The target is a JAB domain-containing protein from the TACK group of archaea.

Target sequence: MKLMEIAFPRDLFEGLLQLAKDNHPHEIFLLLRGRMEKMTAYVEEFIFPIGTTFGLGFSGFSPYSLPLDPSIIGSVHSHPSGLPRPSIQDLHSFFGVIMVIVAYPYDLTSTAAYHKSGRMLKIRVI

Starting minibinder sequence: MEGAFRHLVKYNDGFEPAPVRELYRVFKAYVKENGIRPKDPRKAFRKVMKMLFAYYPKKRAAQ

Folding the sequences together gives this model.
């Protein structure tokens, strides 16, 4: 089946937006843990990905050093610029199947989600 | 909140990436154990998370 949407629990999505607001104008970056059912990816939680466990120093990581964990379906990061579209760098660093971008002013209408194929996904808050 | 920040850095150091909910549980245990009674625990946690994001800056562009 072809993935068509990503669904967030409301509390989880609102918490993400608040973290992005708190850090403005600095970017945040988190991994998405979730599950796929039919054409929907259900986000279950965020993973804080940065630390020394990856052997790349305290502020770096590589996709090749992350555990092979099928429940980690993608990433989310913020755009203080207000444009919820991937940069060239974002595309080169695309992790997993889904990239979510929350852009200033950090609300649903300024949020976009992309499949790794480049196709936009619908966002549902549940 | 400097003590809670250092505690979470120590918890996260040498560990696999941790869920944000787990970091919040560790934060709440720390403030309870140390007699810290934040007026708004979720807001206090978000301040510590801001310190964590600044301590571990995103390195995607630098790699």
């Amino acid at each position: 089946m072809k993935l068509m949407e990503i669904a967030f629990p409301r509390d989880l999505f609102e918490g993400l937006l608040q973290l992005a607001k708190d850090n403005h104008p600095h970017e945040i970056f988190l991994l998405l843990r979730g599950r796929m059912e039919k054409m929907t990816a259900y986000v279950e939680e965020f993973i804080f990905p940065i630390g020394t466990t990856f052997g790349l120093g305290f502020s770096g990581f590589s996709p090749y050093s992350l555990p092979l964990d099928p429940s980690i379906i993608g990433s989310v990061h913020s755009h203080p610029s207000g444009l919820p579209r991937p940069s060239i760098q974002d595309l080169h660093s695309f992790f997993g199947v889904i990239m979510v971008i929350v852009a200033y002013p950090y609300d649903l209408t300024s949020t976009a989600a992309y499949h790794k194929s480049g196709r936009m996904l619908k966002i549902r808050v549940i | 909140m400097e003590g809670a920040f250092r505690h979470l850095v120590k918890y996260n150091d040498g560990f696999e990436p941790a869920p944000v909910r787990e970091l919040y549980r560790v934060f709440k245990a720390y403030v309870k154990e140390n007699g810290i009674r934040p007026k708004d625990p979720r807001k206090a946690f978000r301040k510590v998370m801001k310190m964590l994001f600044a301590y571990y800056p995103k390195k995607r562009a630098a790699q």

All structures and binding outcomes described here are computational predictions, not laboratory measurements.

## Round 1: E16D

The starting design serves as the first reference, against which changes are judged. E16D shortens an acidic binder loop residue that only grazes target T53. The variant is predicted to keep about the same affinity. D16 brushes target I50 and P67, and binder Y56 loses contact with target G51. Neither acid engages the target firmly, which probably explains the indifference. The change is not kept.

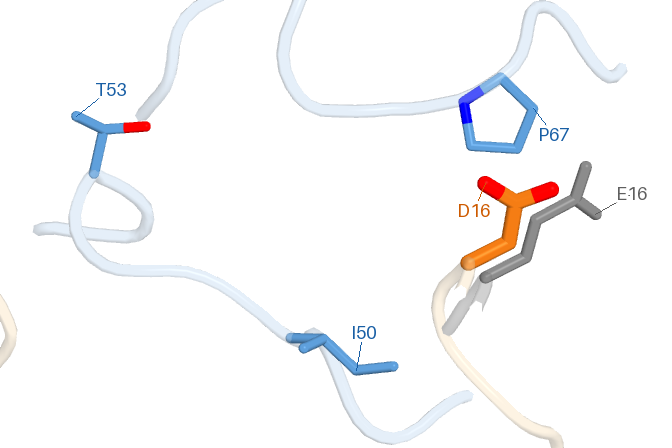
E16D near target I50, T53 and P67, with the old side chain in gray, the new one in orange and target residues in blue. The close-ups each come from a single predicted structure, whose polar contacts are dashed; only those that persist from model to model count as bonds in the text.

## Round 2: F53L

Binder F53, in helix 3, rests against target I28, L30 and F48. According to the structural model, F53L decreases binding. The variant cannot be placed reliably, so its contacts are unknown. Leucine is also hydrophobic, but it probably cannot cover this patch as the broad aromatic ring does. F53 stays.

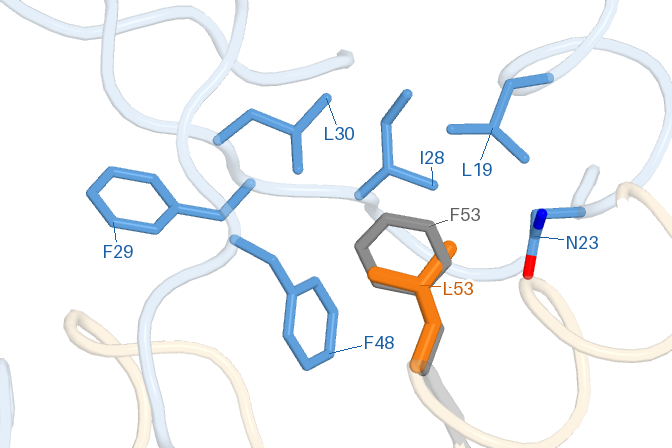
F53L with target L19, N23, I28, F29, L30 and F48.

## Round 3: R46Q

Binder R46, also in helix 3, lies against target Q18 and forms a salt bridge with target D22. When R46Q is introduced into the reference, predicted binding is weakened, and the binder's position becomes uncertain. Glutamine is shorter and neutral, so loss of the charge pair is a likely cause. Arginine is retained.

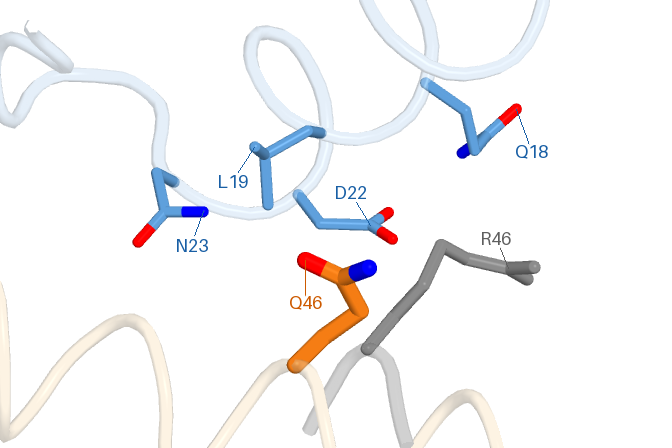
R46Q with target Q18, L19, D22 and N23.

## Round 4: L52V

In helix 3, binder L52 presses on target F48. The model says L52V greatly weakens the interface, and it offers no dependable arrangement of the complex. Valine has less reach, and its branching near the backbone suits a helix poorly. Either could disturb the fit around the target's ring. The reference keeps L52.

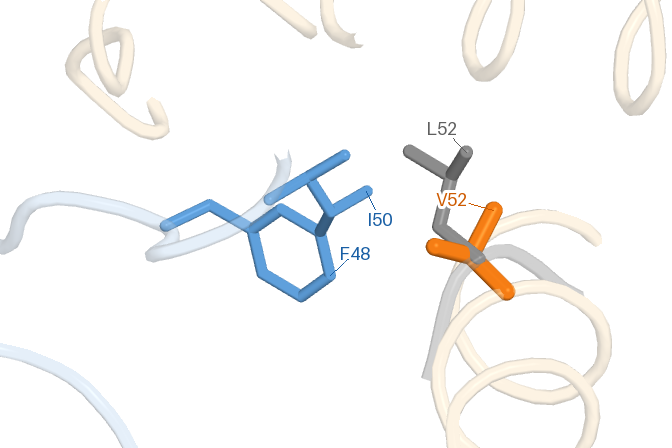
L52V with target F48 and I50.

## Round 5: Y55I

Binder Y55 belongs to helix 3 but makes no consistent contact with the target. The Y55I variant is expected to lose affinity. I55 also stays clear of the target, while binder K50 gains side-chain contact with target D22. These contacts do not explain the loss; tyrosine may help support the binder's own fold. The change is dropped.

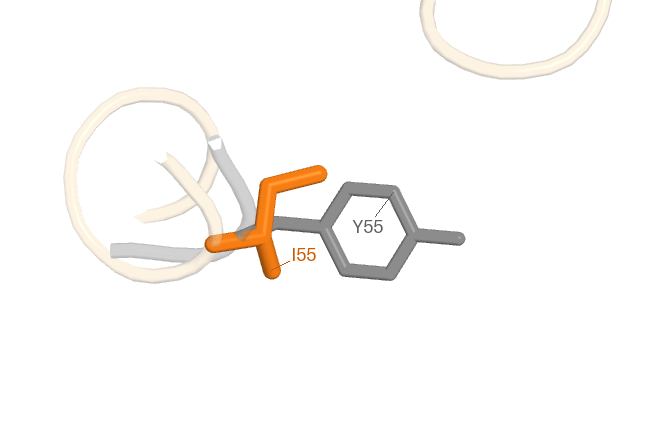
Y55I, with no target residue close enough to be drawn.

## Round 6: F15L

Binder F15 sits in a loop and hydrogen-bonds to target T53 through its backbone. According to the structural model, F15L leaves binding essentially unaffected. The binder shifts, and L15 has no persistent contact with the target. The ring and this hydrogen bond both appear dispensable, but the reference stands.

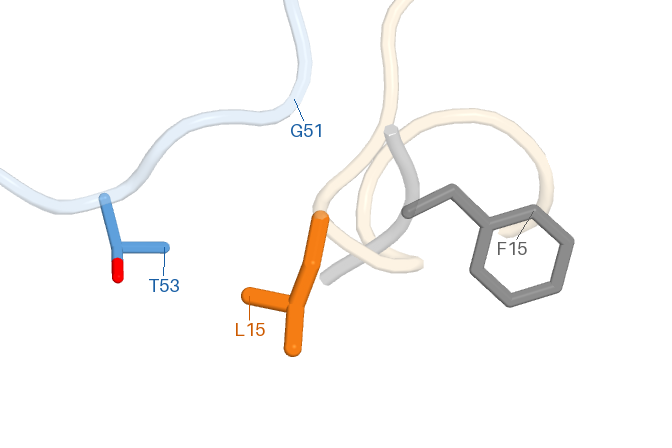
F15L with target G51 and T53, the old binder laid onto the new pose.

## Round 7: K50F

Binder K50, in helix 3, hydrogen-bonds to the backbone of target D22 and leans on target N23. With K50F in the reference, computed binding is weakened. F50 meets target N23 and H26, while binder P19 loses contact with target E45. The ring cannot donate lysine's hydrogen bond, and its contacts with this polar surface apparently do not compensate. K50 remains.

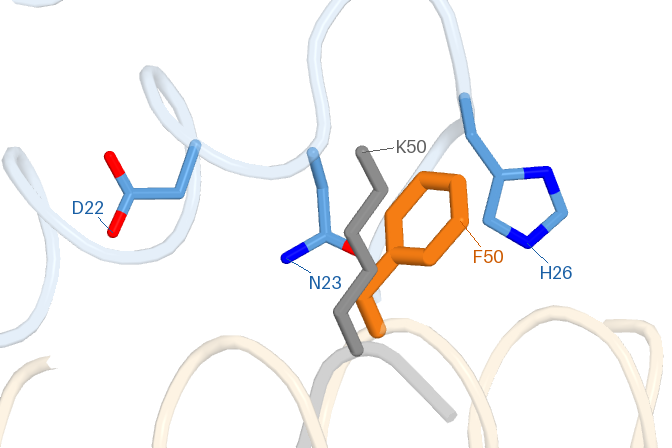
K50F with target D22, N23 and H26.

## Round 8: K50E

K50E reverses the charge of the same lysine, which touches target D22 and N23. The model says this weakens the interface. E50 lies against D22, bringing like charges together, and binder N12 gains side-chain contact with target I50. Repulsion may contribute, but the neutral phenylalanine also fares worse, so the shared cause is probably loss of lysine's charged hydrogen-bond donor. The change is set aside.

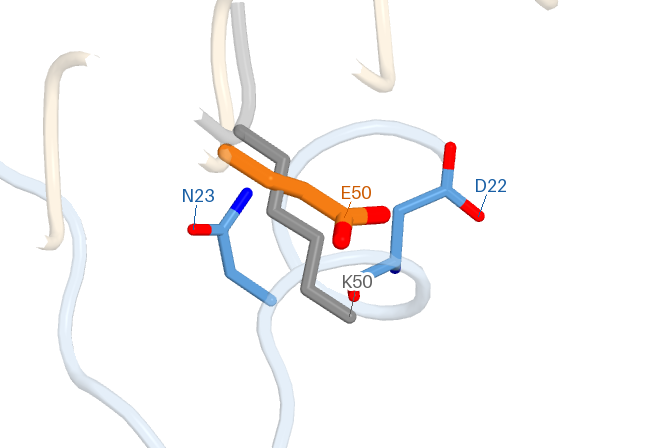
K50E with target D22 and N23.

## Round 9: A18V

Binder A18 lies in a short strand and pairs with target F48 through a backbone hydrogen bond. The A18V variant is predicted to gain affinity. V18 preserves that bond as the binder shifts; binder N12 gains side-chain contact with target I50, and binder P19 parts from target E45. Valine's branched side chain favors an extended backbone, so it may steady the strand pairing. This variant becomes the reference.

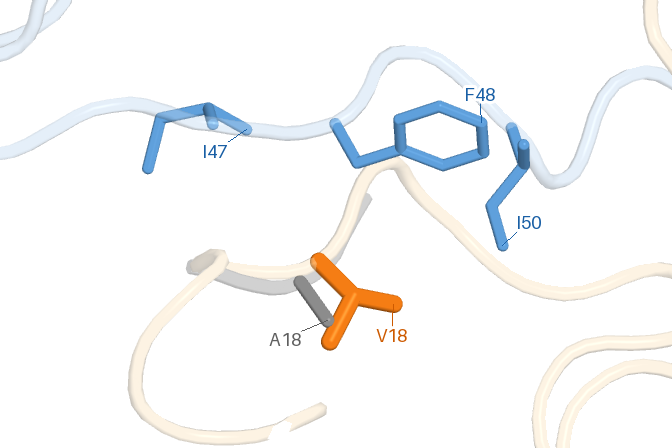
A18V with target I47, F48 and I50.

## Round 10: K58M

In the new reference, K58 of binder helix 3 rests on target F29. According to the structural model, K58M leaves binding much as it is. The binder moves, yet M58 touches the same ring. Both side chains offer a long, flexible nonpolar stretch, which seems to matter more here than charge. The change is not adopted.

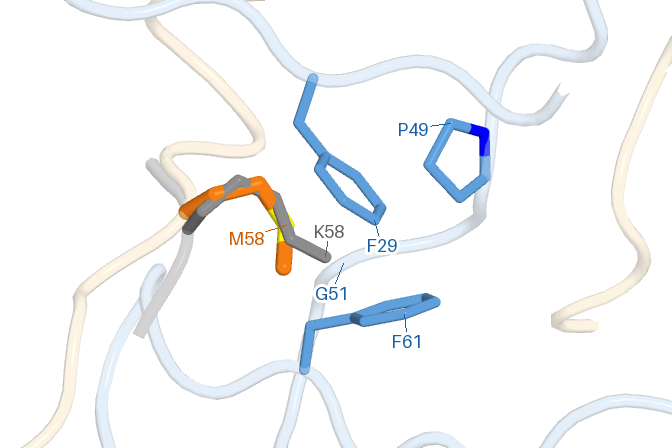
K58M with target F29, P49, G51 and F61.

## Round 11: L23A

Binder L23 reaches from helix 2 to target F48. When L23A is introduced, predicted binding is sharply weakened, and no trustworthy placement emerges. Alanine probably leaves a gap beside the ring. Together with L52V, this suggests that the side chains surrounding target F48 need their full size. L23 is retained.

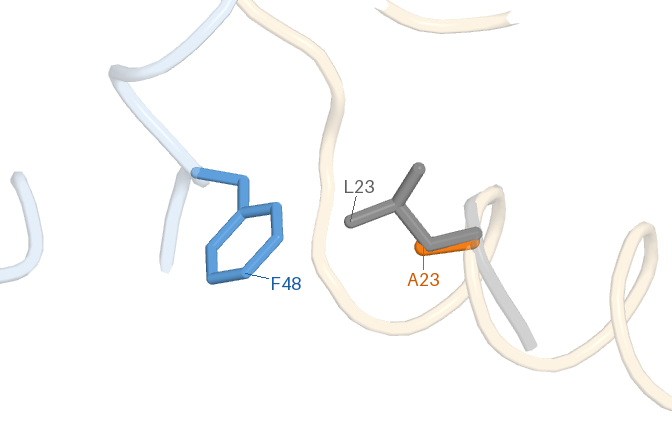
L23A with target F48.

## Round 12: F15L

F15L is now tested with V18 present, where the backbone of binder F15 hydrogen-bonds to that of target G51. The model says the interface is about as strong as before. The binder shifts, and L15 only skims target I50 and G51. Binder V18 gains contact with target I50, while binder A61 leaves target Q89. These small exchanges may cancel out, and the reference is unchanged.

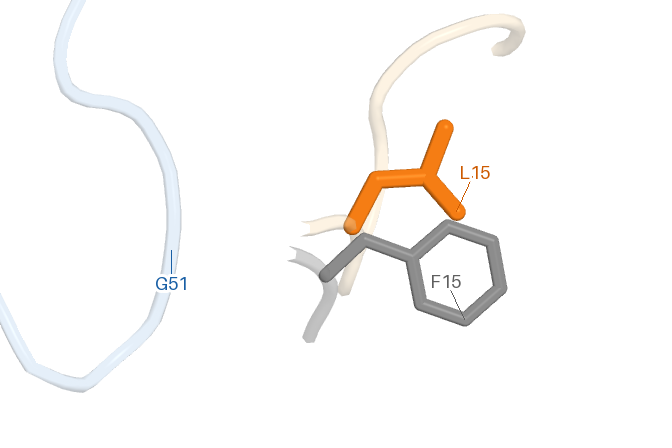
F15L with target G51.

## Round 13: K59S

Binder K59, late in helix 3, has no lasting contact with the target. The K59S variant is expected to match the affinity of the reference. S59 just reaches target G57, and binder A61 again loses target Q89. Neither the length nor the charge of this lysine seems important to the interface. The change is not carried forward.

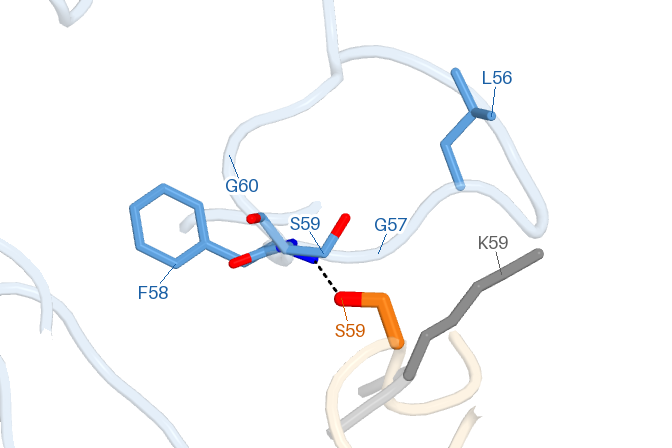
K59S with target L56, G57, F58, S59 and G60.

## Round 14: P57R

Binder P57 sits in helix 3 without regularly touching the target. According to the structural model, P57R increases binding. R57 lies against target H26, and the binder settles differently: its P17 and F53 gain contact with target L31 and L19, respectively, while its R46 and A61 lose target L19 and Q89. The benefit could come from arginine's reach or from removing a proline that strains the helix. The reference now carries A18V+P57R.

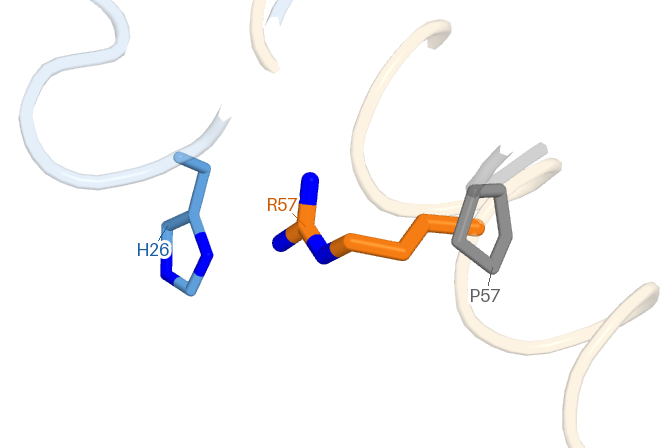
P57R with target H26.

## Round 15: R57A

R57A trims the binder arginine that touches target H26 to a methyl group. When it is introduced into the reference, modelled binding is weakened. A57 makes no sustained target contact. Since alanine suits a helix well, proline removal alone is unlikely to explain the previous gain, and arginine's side chain appears to contribute. R57 stays.

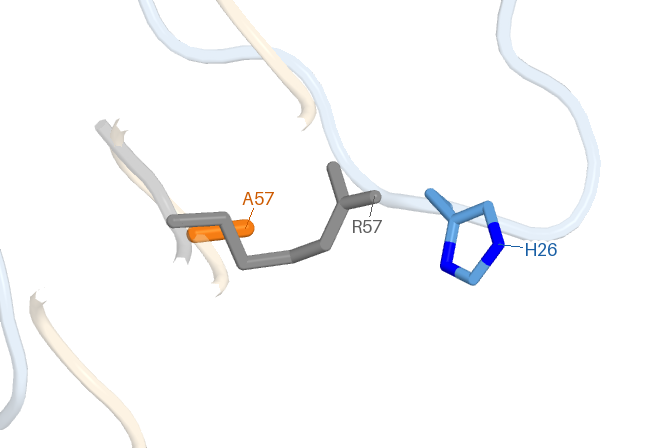
R57A with target H26.

## Round 16: P17A

Binder P17, in the short strand, lies against target L31 and I47. The model says P17A greatly strengthens the interface. A17 only lightly touches target I47, F48, P49 and I50, but neighboring binder E16 now forms backbone hydrogen bonds with target I50 and G51. Binder V18 also gains contact with target I50, while binder F53 loses target L19.

Proline's ring restricts both its own backbone and that of the preceding residue. Removing it probably lets the binder extend its pairing along the target chain, a benefit that outweighs the lost ring contacts. P17A joins the reference.

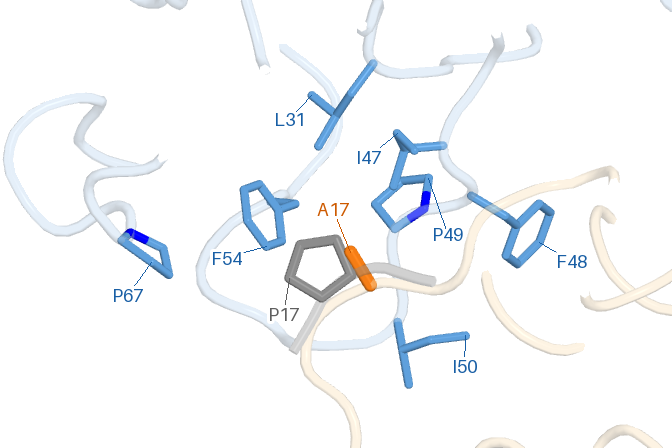
P17A with target L31, I47, F48, P49, I50, F54 and P67.

## Round 17: E16M

Binder E16 now holds target I50 and G51 through backbone hydrogen bonds. The E16M variant is predicted to keep the affinity of the reference. M16 preserves those bonds and adds contact with target S65, L66 and P67. As with E16D, the side chain seems to matter little, and touching more of the target brings no evident benefit. E16 is kept.

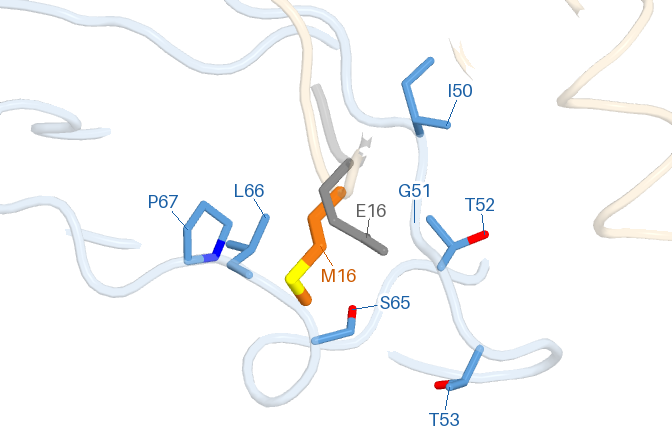
E16M with target I50, G51, T52, T53, S65, L66 and P67.

## Round 18: F53A

In the current reference, binder F53 spans target N23, I28, L30 and F48. According to the structural model, F53A decreases binding. A53 scarcely reaches N23 and F48, and binder P19 loses target I47. Like leucine earlier, alanine probably leaves too much of this largely hydrophobic patch uncovered. Phenylalanine remains.

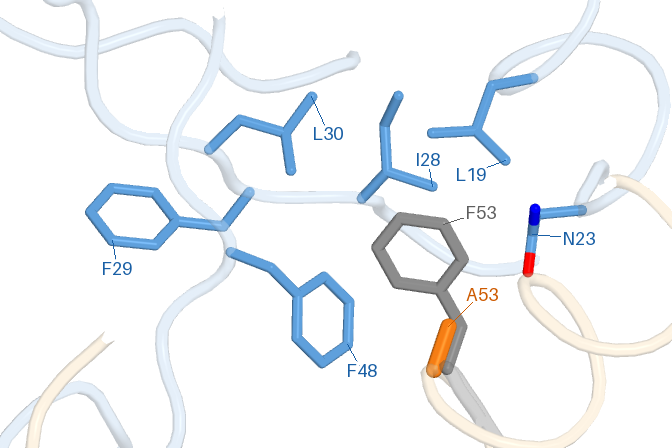
F53A with target L19, N23, I28, F29, L30 and F48.

## Round 19: F15L

With A17 and R57 in place, binder F15 has only glancing contact with target I50 and G51. When F15L is introduced, predicted binding is left essentially unchanged. L15 brushes the same residues, again suggesting that the interface does not depend on this ring. The reference stands.

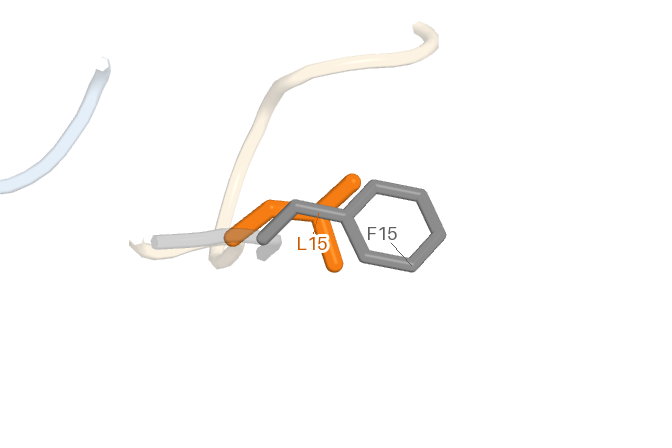
F15L, with no target residue close enough to be drawn.

## The final design and what the target favors

The best design overall is P17A+A18V+P57R. It is predicted to bind far better than the starting design, and its interface is modelled with confidence.

Final sequence: MEGAFRHLVKYNDGFEAVPVRELYRVFKAYVKENGIRPKDPRKAFRKVMKMLFAYYRKKRAAQ

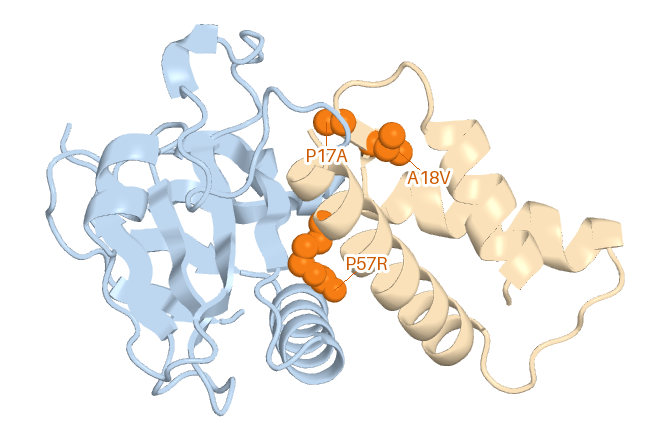
The whole final complex, with the target in pale blue, the binder in pale orange and side chains that differ from the start as orange spheres.

The predictions favor a binder that pairs its backbone with the target stretch from F46 to G51. Binder V20 bonds to target F46, V18 to target F48, and E16 to target I50 and G51. Alanine in place of proline at position 17 and valine at 18 suit this pairing, while the side chains tried at 15 and 16 make little difference.

They also favor full-sized hydrophobic side chains around target F48. Binder L23, L52 and F53 each fare worse when made smaller, and the aromatic ring at 53 also covers target I28 and L30. Binder M49 and Y56 touch F48 too, though neither is tested.

Around this core, the predictions prefer long, positively charged binder residues: R46 and K50 at target D22, and R57 against target H26. The untested R21 forms a salt bridge with target E45, and R60, also untested, hydrogen-bonds to the target backbone from P49 to G51. Binder positions 58 and 59 tolerate the neutral replacements tried, whereas Y55 is best retained despite having no consistent target contact. The models count against proline at 17 or 57, smaller side chains around target F48, and the loss or reversal of positive charge beside target D22.